The target was a tetratricopeptide repeat protein from Victivallis vadensis.

Target sequence: MKKLWMILGIACLCTGLFAETQEEKLARLEKKIDQLEKAVQPLLAQQKKQEITQEQQKEARKRMGKDSGNYSREQLREIEQMYQAWRKVPETERIASLKALAAKYPKSNRAGCAWLYAARWEKPGKTQIEDLKRAIDEFGDCRYGDGVQVGAYARFALGKLLEKDGKKEEAQKYFNELKTSFPNAIDHSGNLLIERL

Starting nanobody, numbered sequentially rather than by an antibody scheme: QVQLQESGGGLVQAGGSLRLSCAVSGITSSSAVSYWYRQAPGKQRELVAIILISGKTFYADSAKGRFTISRDNTKNTVYLQMDNLKPEDTAVYYCNARRRSESYWGQGTQVTVSS

A model of the two together, with the target as the first chain:
């Protein structure tokens, strides 16, 4: 009689412990689901970043393709040669080399890329501000092969420069243009410009 | 103090010529990259010509072999020879010199080309 009661008592304790363990199991499963969701969020964010970058790179190829409507095959070859050669030019002449491309072939996609690179190489001051404004106004539809758009990046850079200079209202104008007109524009690392404001 | 002073602007009829001068003081002009820019009313300043320290030259598409940038080291002066002028060339012309990270601007000289 006592042996059966002790066996039923052990089974009842195991059932009682199993009922409390079942509730503890559910709580642990909920925590594991939370942990998995937290682990998945970075992967989903990275996938979205890749999709945005690929779309921006597609737009960059479209923009580059338009140059054949303005320039002959010989001119397109010279544009590319001038663009690729800037690294081989002495440092003291790199800005001039980049600006020379933009002056000779102002309708080319590479002209805007070269102009923005020259503008970013400028010392902070009036010349850099004016060059960034021209990047916005004349070269805004030009795109780097990595998907960066000249007009969007120039707004970001100019806005940051003006903010440092204490001109917060003017800087906010360019940041607002980024948010409304360029929500998917990226930097050279593929990060959204609007997330860097 | 580095100073750039433009001169040689004025009124000229279409098809005519002008020679702009940029007198440079405070630096040696041959130690800097020199530029000519122009700005028409209501437009942004645009690059017209470049002369490198080496003497190599580059020109904007709009100059189309009509303009020649040069340097006279004995006078420390940069020139822009403008031939076959068109009404579209009407602008204030600025010289700019760049030595390393420093950029210097002149005050500008007016060029007006009548039709």
């Amino acid at each position: 009689m006592k042996k059966l009661w002790m066996i039923l008592g052990i089974a009842c304790l195991c059932t009682g412990l199993f009922a409390e363990t079942q509730e503890e199991k559910l709580a642990r499963l909920e925590k594991k689901i939370d942990q998995l969701e937290k682990a998945v969020q970075p992967l989903l964010a990275q996938q979205k970043k890749q999709e945005i970058t690929q779309e921006q790179q597609k737009e960059a190829r479209k923009r580059m393709g338009k140059d054949s409507g303005n320039y002959s095959r010989e001119q397109l070859r010279e544009i590319e040669q001038m663009y690729q050669a800037w690294r081989k030019v002495p440092e003291t002449e790199r800005i001039a080399s980049l600006k020379a491309l933009a002056a000779k072939y102002p309708k080319s996609n590479r002209a805007g890329c070269a102009w923005l690179y020259a503008a970013r190489w400028e010392k902070p001051g009036k010349t850099q501000i004016e060059d960034l404004k021209r990047a916005i106004d004349e070269f805004g539809d030009c795109r780097y092969g990595d998907g960066v758009q000249v007009g969007a990046y120039a707004r970001f850079a100019l806005g940051k420069l003006l903010e440092k200079d204490g001109k917060k209202e003017e800087a906010q104008k360019y940041f607002n243009e980024l948010k409304t007109s360029f929500p998917n524009a990226i930097d050279h690392s593929g990060n959204l410009l609007i997330e860097r404001l | 103090q580095v100073q750039l002073q433009e001169s040689g602007g004025g009124l000229v009829q279409a098809g005519g010529s002008l020679r702009l001068s940029c007198a440079v003081s405070g630096i040696t002009s041959s130690s800097a990259v020199s530029y000519w820019y122009r700005q028409a009313p209501g437009k942004q300043r645009e690059l017209v010509a470049i002369i490198l320290i080496s003497g190599k030259t580059f020109y904007a598409d709009s100059a189309k072999g009509r303009f020649t940038i040069s340097r006279d080291n004995t006078k420390n002066t940069v020139y822009l020879q403008m031939d076959n002028l068109k009404p579209e060339d009407t602008a204030v012309y600025y010289c700019n010199a760049r030595r390393r990270s420093e950029s210097y601007w002149g005050q500008g000289t007016q060029v007006t080309v009548s039709s």

All structures and effects on binding described here came from computation, not from experiment.

## Variant 1: R98Y

With R98Y introduced, the predicted affinity of the binder for the target held roughly steady. In CDR3, binder Arg98 had rested against target Ile95 and formed a salt bridge with target Glu122. Tyrosine kept the Ile95 contact and gave up the charge pair, which suggested that nonpolar contact mattered more here than charge. The starting nanobody remained the parent sequence.

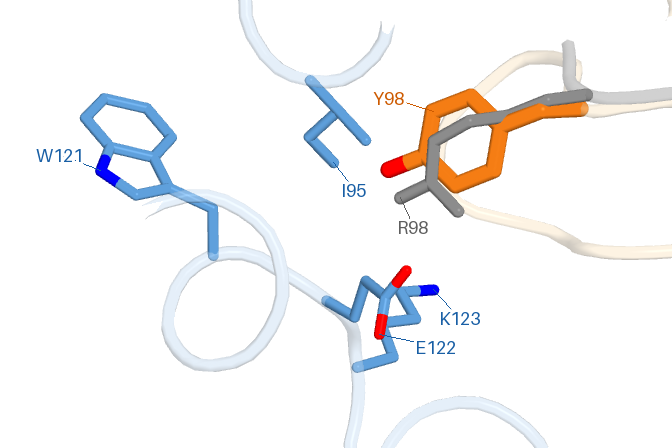
R98Y is shown with target Ile95, Trp121, Glu122 and Lys123, with the old side chain in gray, the new one in orange and target residues in blue. Only one of the repeated predictions is pictured each time, with dashes for its possible hydrogen bonds; some don't hold up in repeat predictions, and the text doesn't count them.

## Variant 2: L52M and I53K

Relative to the parent sequence, L52M with I53K was predicted to benefit binding. In CDR2, binder Leu52 had touched target Glu93, and methionine also reached Ala96. Binder Lys53 kept the backbone hydrogen bond that isoleucine had made to target Glu93, while adding packing against that residue and a hydrogen bond to target Thr92.

The longer, flexible side chains probably fitted this loop and the adjoining helix better, and a positive charge may have suited the nearby glutamate. Neither substitution could be credited alone, and both were carried forward.

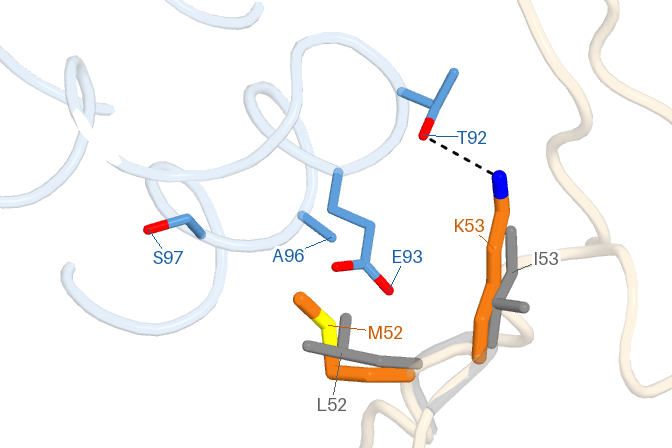
L52M and I53K are shown with target Thr92, Glu93, Ala96 and Ser97.

## Variant 3: M52V

Variant M52V was predicted to be strongly affinity-lowering. Binder Met52 had lain across target Glu93 and Ala96, but with valine the nanobody could not be placed reliably on the target. Valine is shorter than both methionine and the original leucine, and branches closer to the backbone, so it may have lacked the reach this position needed. Met52 was retained.

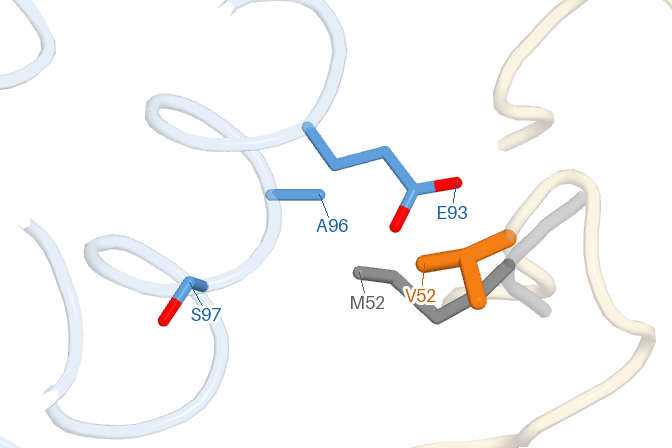
M52V is shown with target Glu93, Ala96 and Ser97.

## Variant 4: Y59D and S101G

With Y59D and S101G, the binder was predicted to hold the target more firmly. Binder Tyr59 in CDR2 had only grazed target Ala103 and Lys104, and aspartate stayed in marginal contact with Lys104. In CDR3, binder position 101 just brushed target Lys123 as either serine or glycine. These contacts did not explain the gain or show which substitution produced it. Both entered the parent sequence.

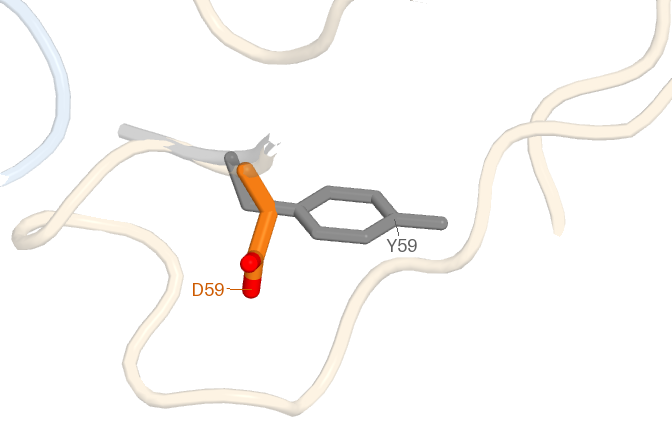
Y59D is shown, with no target residue near enough to be drawn.

## Variant 5: V33Y and K53N

With V33Y and K53N introduced, the computed affinity fell sharply. Binder Val33 in CDR1 had sat against target Ala96, while binder Lys53 had hydrogen-bonded to target Thr92 and, through a backbone interaction, to Glu93. The variant gave no dependable bound structure. Tyrosine may have been too large for the space beside Ala96, or asparagine may have fitted the target loop poorly, but the effects were not separated. Neither substitution was kept.

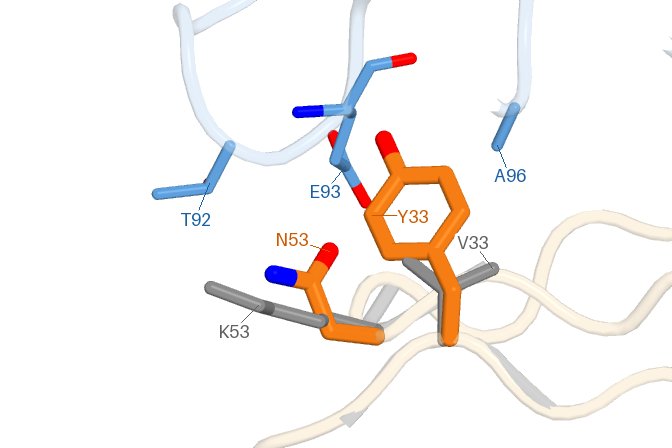
V33Y and K53N, laid onto the parent's pose, are shown with target Thr92, Glu93 and Ala96.

## Variant 6: G101L

G101L was modelled as about neutral for binding relative to the parent sequence. Binder Gly101 had been at the edge of contact with target Lys123, and leucine only skimmed that residue and Trp121. Neighboring binder Arg100 gained a contact with target Thr92, without a clear net benefit. Position 101 seemed too peripheral for a larger hydrophobic side chain to bury much surface, and glycine stayed.

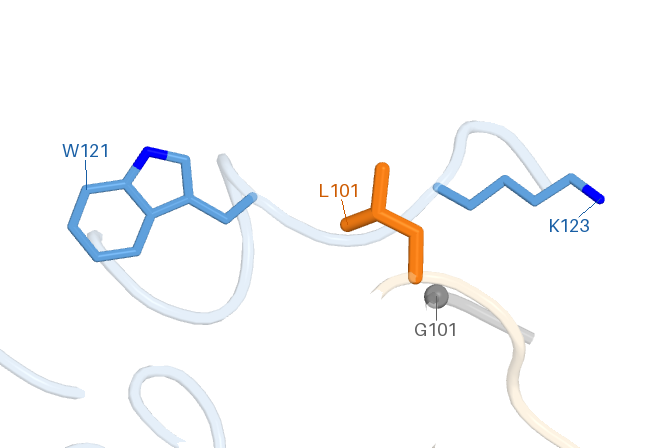
G101L is shown with target Trp121 and Lys123.

## Variant 7: I50Y and R98Q

The variant combining I50Y and R98Q was computed to be severely affinity-lowering. Binder Ile50 in CDR2 had nestled against target Ala96, Lys99 and Ala100, and binder Arg98 had engaged target Ile95 and Glu122. No trustworthy complex emerged from which to read new contacts. Because position 98 had already tolerated losing its salt bridge, crowding at position 50 looked the likelier cause, although this pair could not establish it. The parent sequence was unchanged.

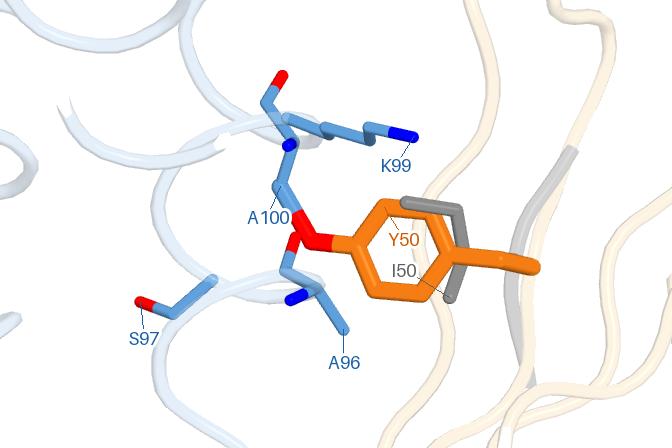
I50Y is shown with target Ala96, Ser97, Lys99 and Ala100.

## Variant 8: F58Y

With F58Y, the binder was expected to hold the target about as firmly as before. Binder Phe58 in CDR2 had leaned on target Met82 and Ala100, and tyrosine did the same. The shared aromatic ring apparently supplied what this nonpolar patch needed, while the hydroxyl added no evident interaction. Phe58 was retained.

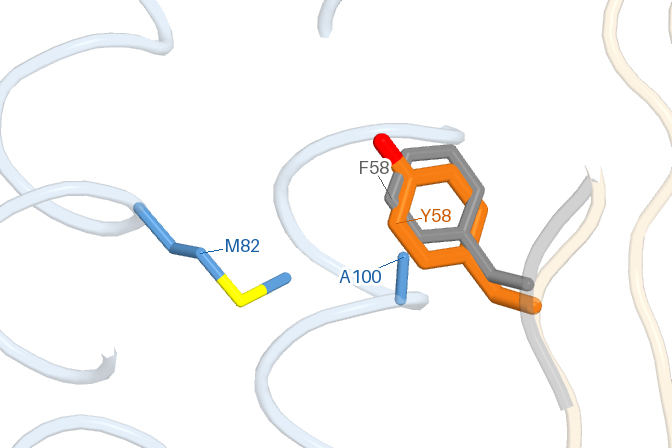
F58Y is shown with target Met82 and Ala100.

## Variant 9: I50Y

With I50Y introduced alone, the predicted affinity dropped steeply. Binder Ile50 had fitted against target Ala96, Lys99 and Ala100, whereas tyrosine left the binding geometry unresolved. This substitution was therefore sufficient for a large loss without R98Q. Alanines let a partner approach a helix closely, which probably left little room for a rigid aromatic ring at this spot. Ile50 stayed in the parent sequence.

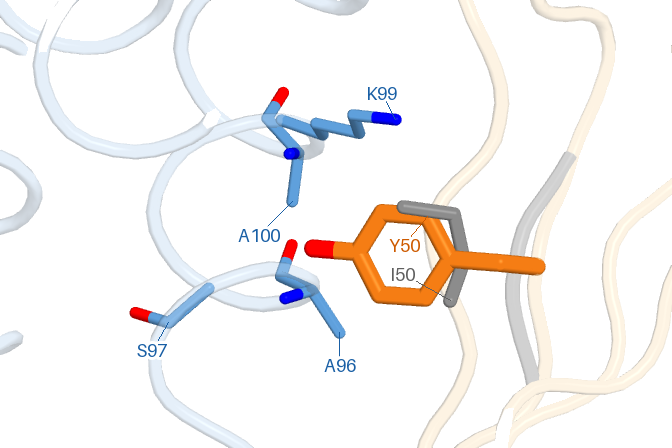
I50Y, laid onto the parent's pose, is shown with target Ala96, Ser97, Lys99 and Ala100.

## Variant 10: R98L

R98L was predicted to be beneficial for binding relative to the parent sequence. Binder Leu98 preserved the contact with target Ile95 and lost the salt bridge to target Glu122. Further along CDR3, binder Ser103 gained a hydrogen bond to target Thr127.

Tyrosine had also removed the charge and kept the Ile95 contact, without a gain, so charge removal alone seemed an insufficient explanation. The compact aliphatic leucine may have matched Ile95 better or let the loop settle closer to the target. R98L was carried forward.

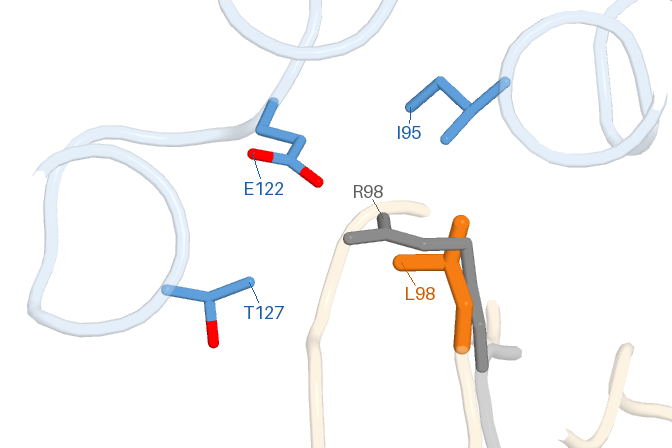
R98L is shown with target Ile95, Glu122 and Thr127.

## Variant 11: I50A and K53E

The I50A and K53E variant was classed as strongly affinity-lowering in the predictions. Binder Ile50 had covered target Ala96, Lys99 and Ala100, and binder Lys53 had hydrogen-bonded to target Thr92 and Glu93. The variant had no well-defined placement. Alanine could have left a gap against the helix, and glutamate could have been repelled by Glu93. Either or both might have accounted for the loss, and neither was adopted.

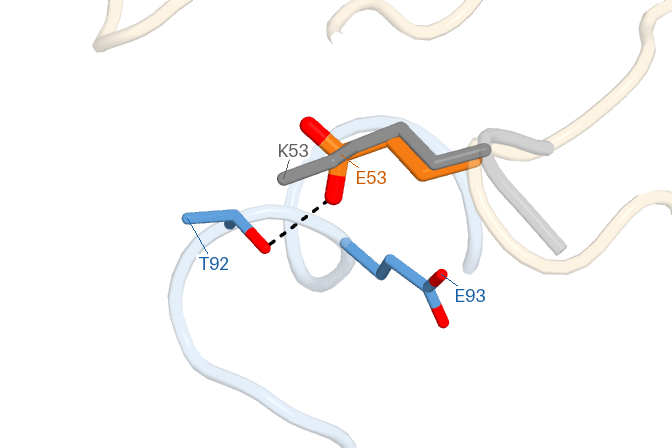
K53E is shown with target Thr92 and Glu93.

## Variant 12: F58R

With F58R, the modelled binder held the target far less firmly. The ring of binder Phe58 had contacted target Met82 and Ala100, and no convincing bound arrangement was found with arginine. Since tyrosine had been tolerated, the likely problem was the exchange of an aromatic surface for a charged group that is costly to bury against nonpolar residues. The parent sequence kept Phe58.

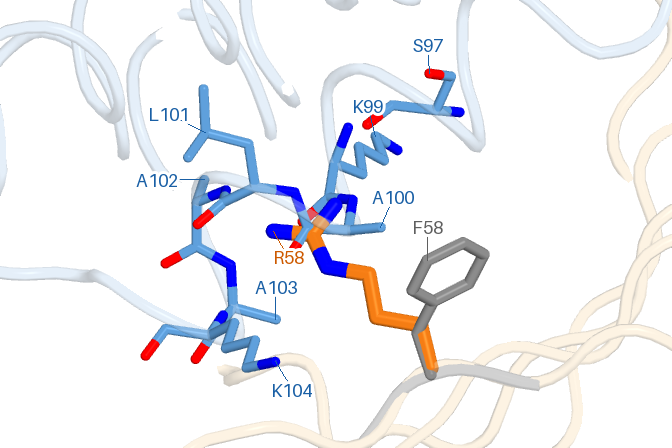
F58R, laid onto the parent's pose, is shown with target residues including Lys99, Ala100, Ala103 and Lys104.

## Variant 13: Y35W and M52Q

With Y35W and M52Q introduced, the expected affinity fell by a wide margin. Binder Tyr35 in CDR1 had met target Ala96, and binder Met52 had spanned target Glu93, Ala96 and Ser97. The new complex was too uncertain to assign contacts. Tryptophan may have crowded the helix, while glutamine, though similar to methionine in length, may have been too polar to pack as well. Their contributions remained unresolved, and both were dropped.

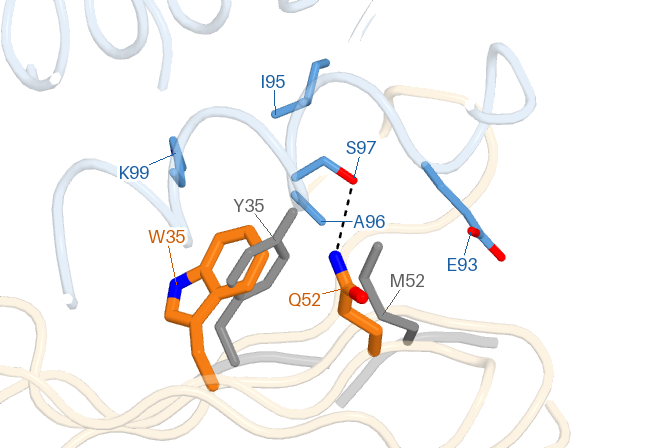
Y35W and M52Q are shown with target Glu93, Ile95, Ala96, Ser97 and Lys99.

## Variant 14: M52L and E102K

Compared with the parent sequence, M52L with E102K was predicted to be highly detrimental to binding. Returning binder position 52 to leucine kept the contact with target Glu93 but lost Ala96 and Ser97. In CDR3, binder Glu102 had packed against target Lys123 and formed a salt bridge with it, whereas lysine found no stable partner. The backbone hydrogen bond between binder Lys53 and target Glu93 also disappeared, as did the hydrogen bond from binder Ser103 to target Thr127.

Reduced packing and repulsion between the lysines were both plausible causes, though neither was isolated. The parent sequence stood.

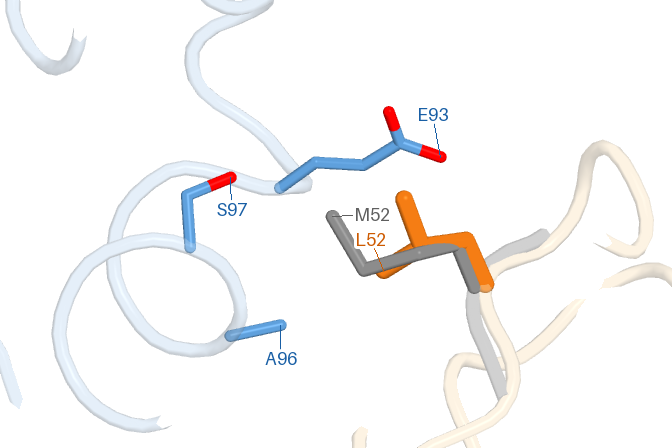
M52L is shown with target Glu93, Ala96 and Ser97.

## Variant 15: F58L and D59R

The variant carrying F58L and D59R was computed to lower affinity greatly. Binder Leu58 still touched target Ala100 but no longer reached Met82 as phenylalanine had. Binder Asp59 had lightly brushed target Ala103 and Lys104, and arginine remained at the fringe of Lys104. The loss was consistent with a need for an aromatic ring at position 58, although a positive charge near Lys104 might also have contributed. Neither substitution was retained.

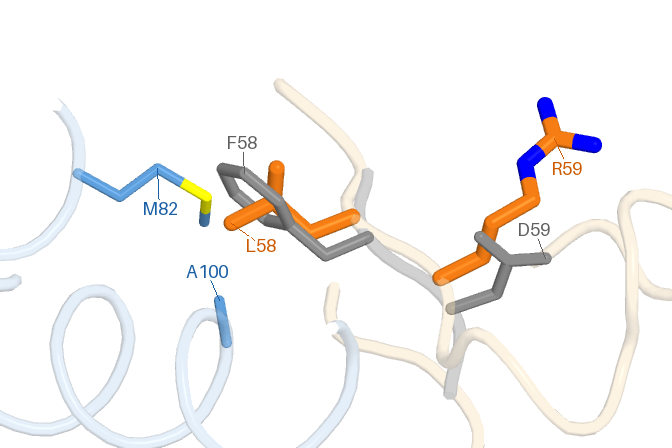
F58L and D59R are shown with target Met82 and Ala100.

## Variant 16: R100E

With R100E, the binder was predicted to hold the target about as firmly as the parent did. Binder Arg100 in CDR3 had made a backbone hydrogen bond to target Lys123, which glutamate only grazed. Meanwhile, binder framework residue Arg45 gained a backbone hydrogen bond to target Arg134. These changes may have offset each other, and the charge at position 100 appeared to matter little. R100E was not carried forward.

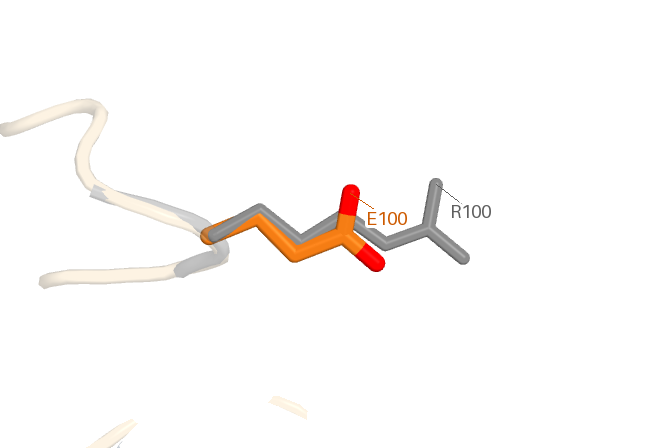
R100E is shown, with no target residue near enough to be drawn.

## Final design

The best design was variant 10, which carried L52M, I53K, Y59D, R98L and S101G. Its predicted binding was far better than that of the starting nanobody, and its interface was modelled with confidence.

Final sequence: QVQLQESGGGLVQAGGSLRLSCAVSGITSSSAVSYWYRQAPGKQRELVAIIMKSGKTFDADSAKGRFTISRDNTKNTVYLQMDNLKPEDTAVYYCNALRRGESYWGQGTQVTVSS

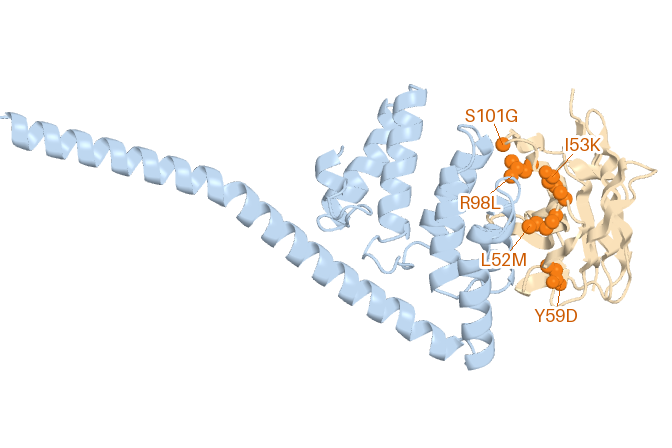
The final complex is shown with the target in pale blue, the binder in pale orange and the side chains that differ from the start as orange spheres.

## What the predictions favored

The predictions favored closely fitted, largely nonpolar packing along the target helix that bears Ala96 and Ala100. Binder position 50 suited a medium aliphatic side chain, isoleucine, and position 52 suited a long, flexible methionine. Position 58 suited phenylalanine or tyrosine, both of which reached target Met82. At binder position 98, leucine did better against target Ile95 than arginine or tyrosine. Binder Val33 and Tyr35 completed the packing around target Ala96.

Polar contacts surrounded this patch. The preferred design placed binder Lys53 by target Thr92 and Glu93, binder Glu102 by target Lys123, and binder Ser103 by target Thr127, although none of these was varied alone. Binder framework residues Tyr37, Gln44, Asp61 and Trp105 hydrogen-bonded to target Lys99, Asp137, Ala103 and Thr127, respectively, and were never substituted. Binder positions 100 and 101 tolerated the changes tried.

The clearest things to avoid in the binder were a bulky ring at 50, a short branched side chain at 52 and a positive charge at 58, each of which sharply weakened predicted binding on its own. Evidence from paired substitutions, and thus less certain, also argued against larger residues at 33 and 35, alanine at 50, glutamine or leucine at 52, asparagine or glutamate at 53, leucine at 58, and a positive charge at 59 or 102.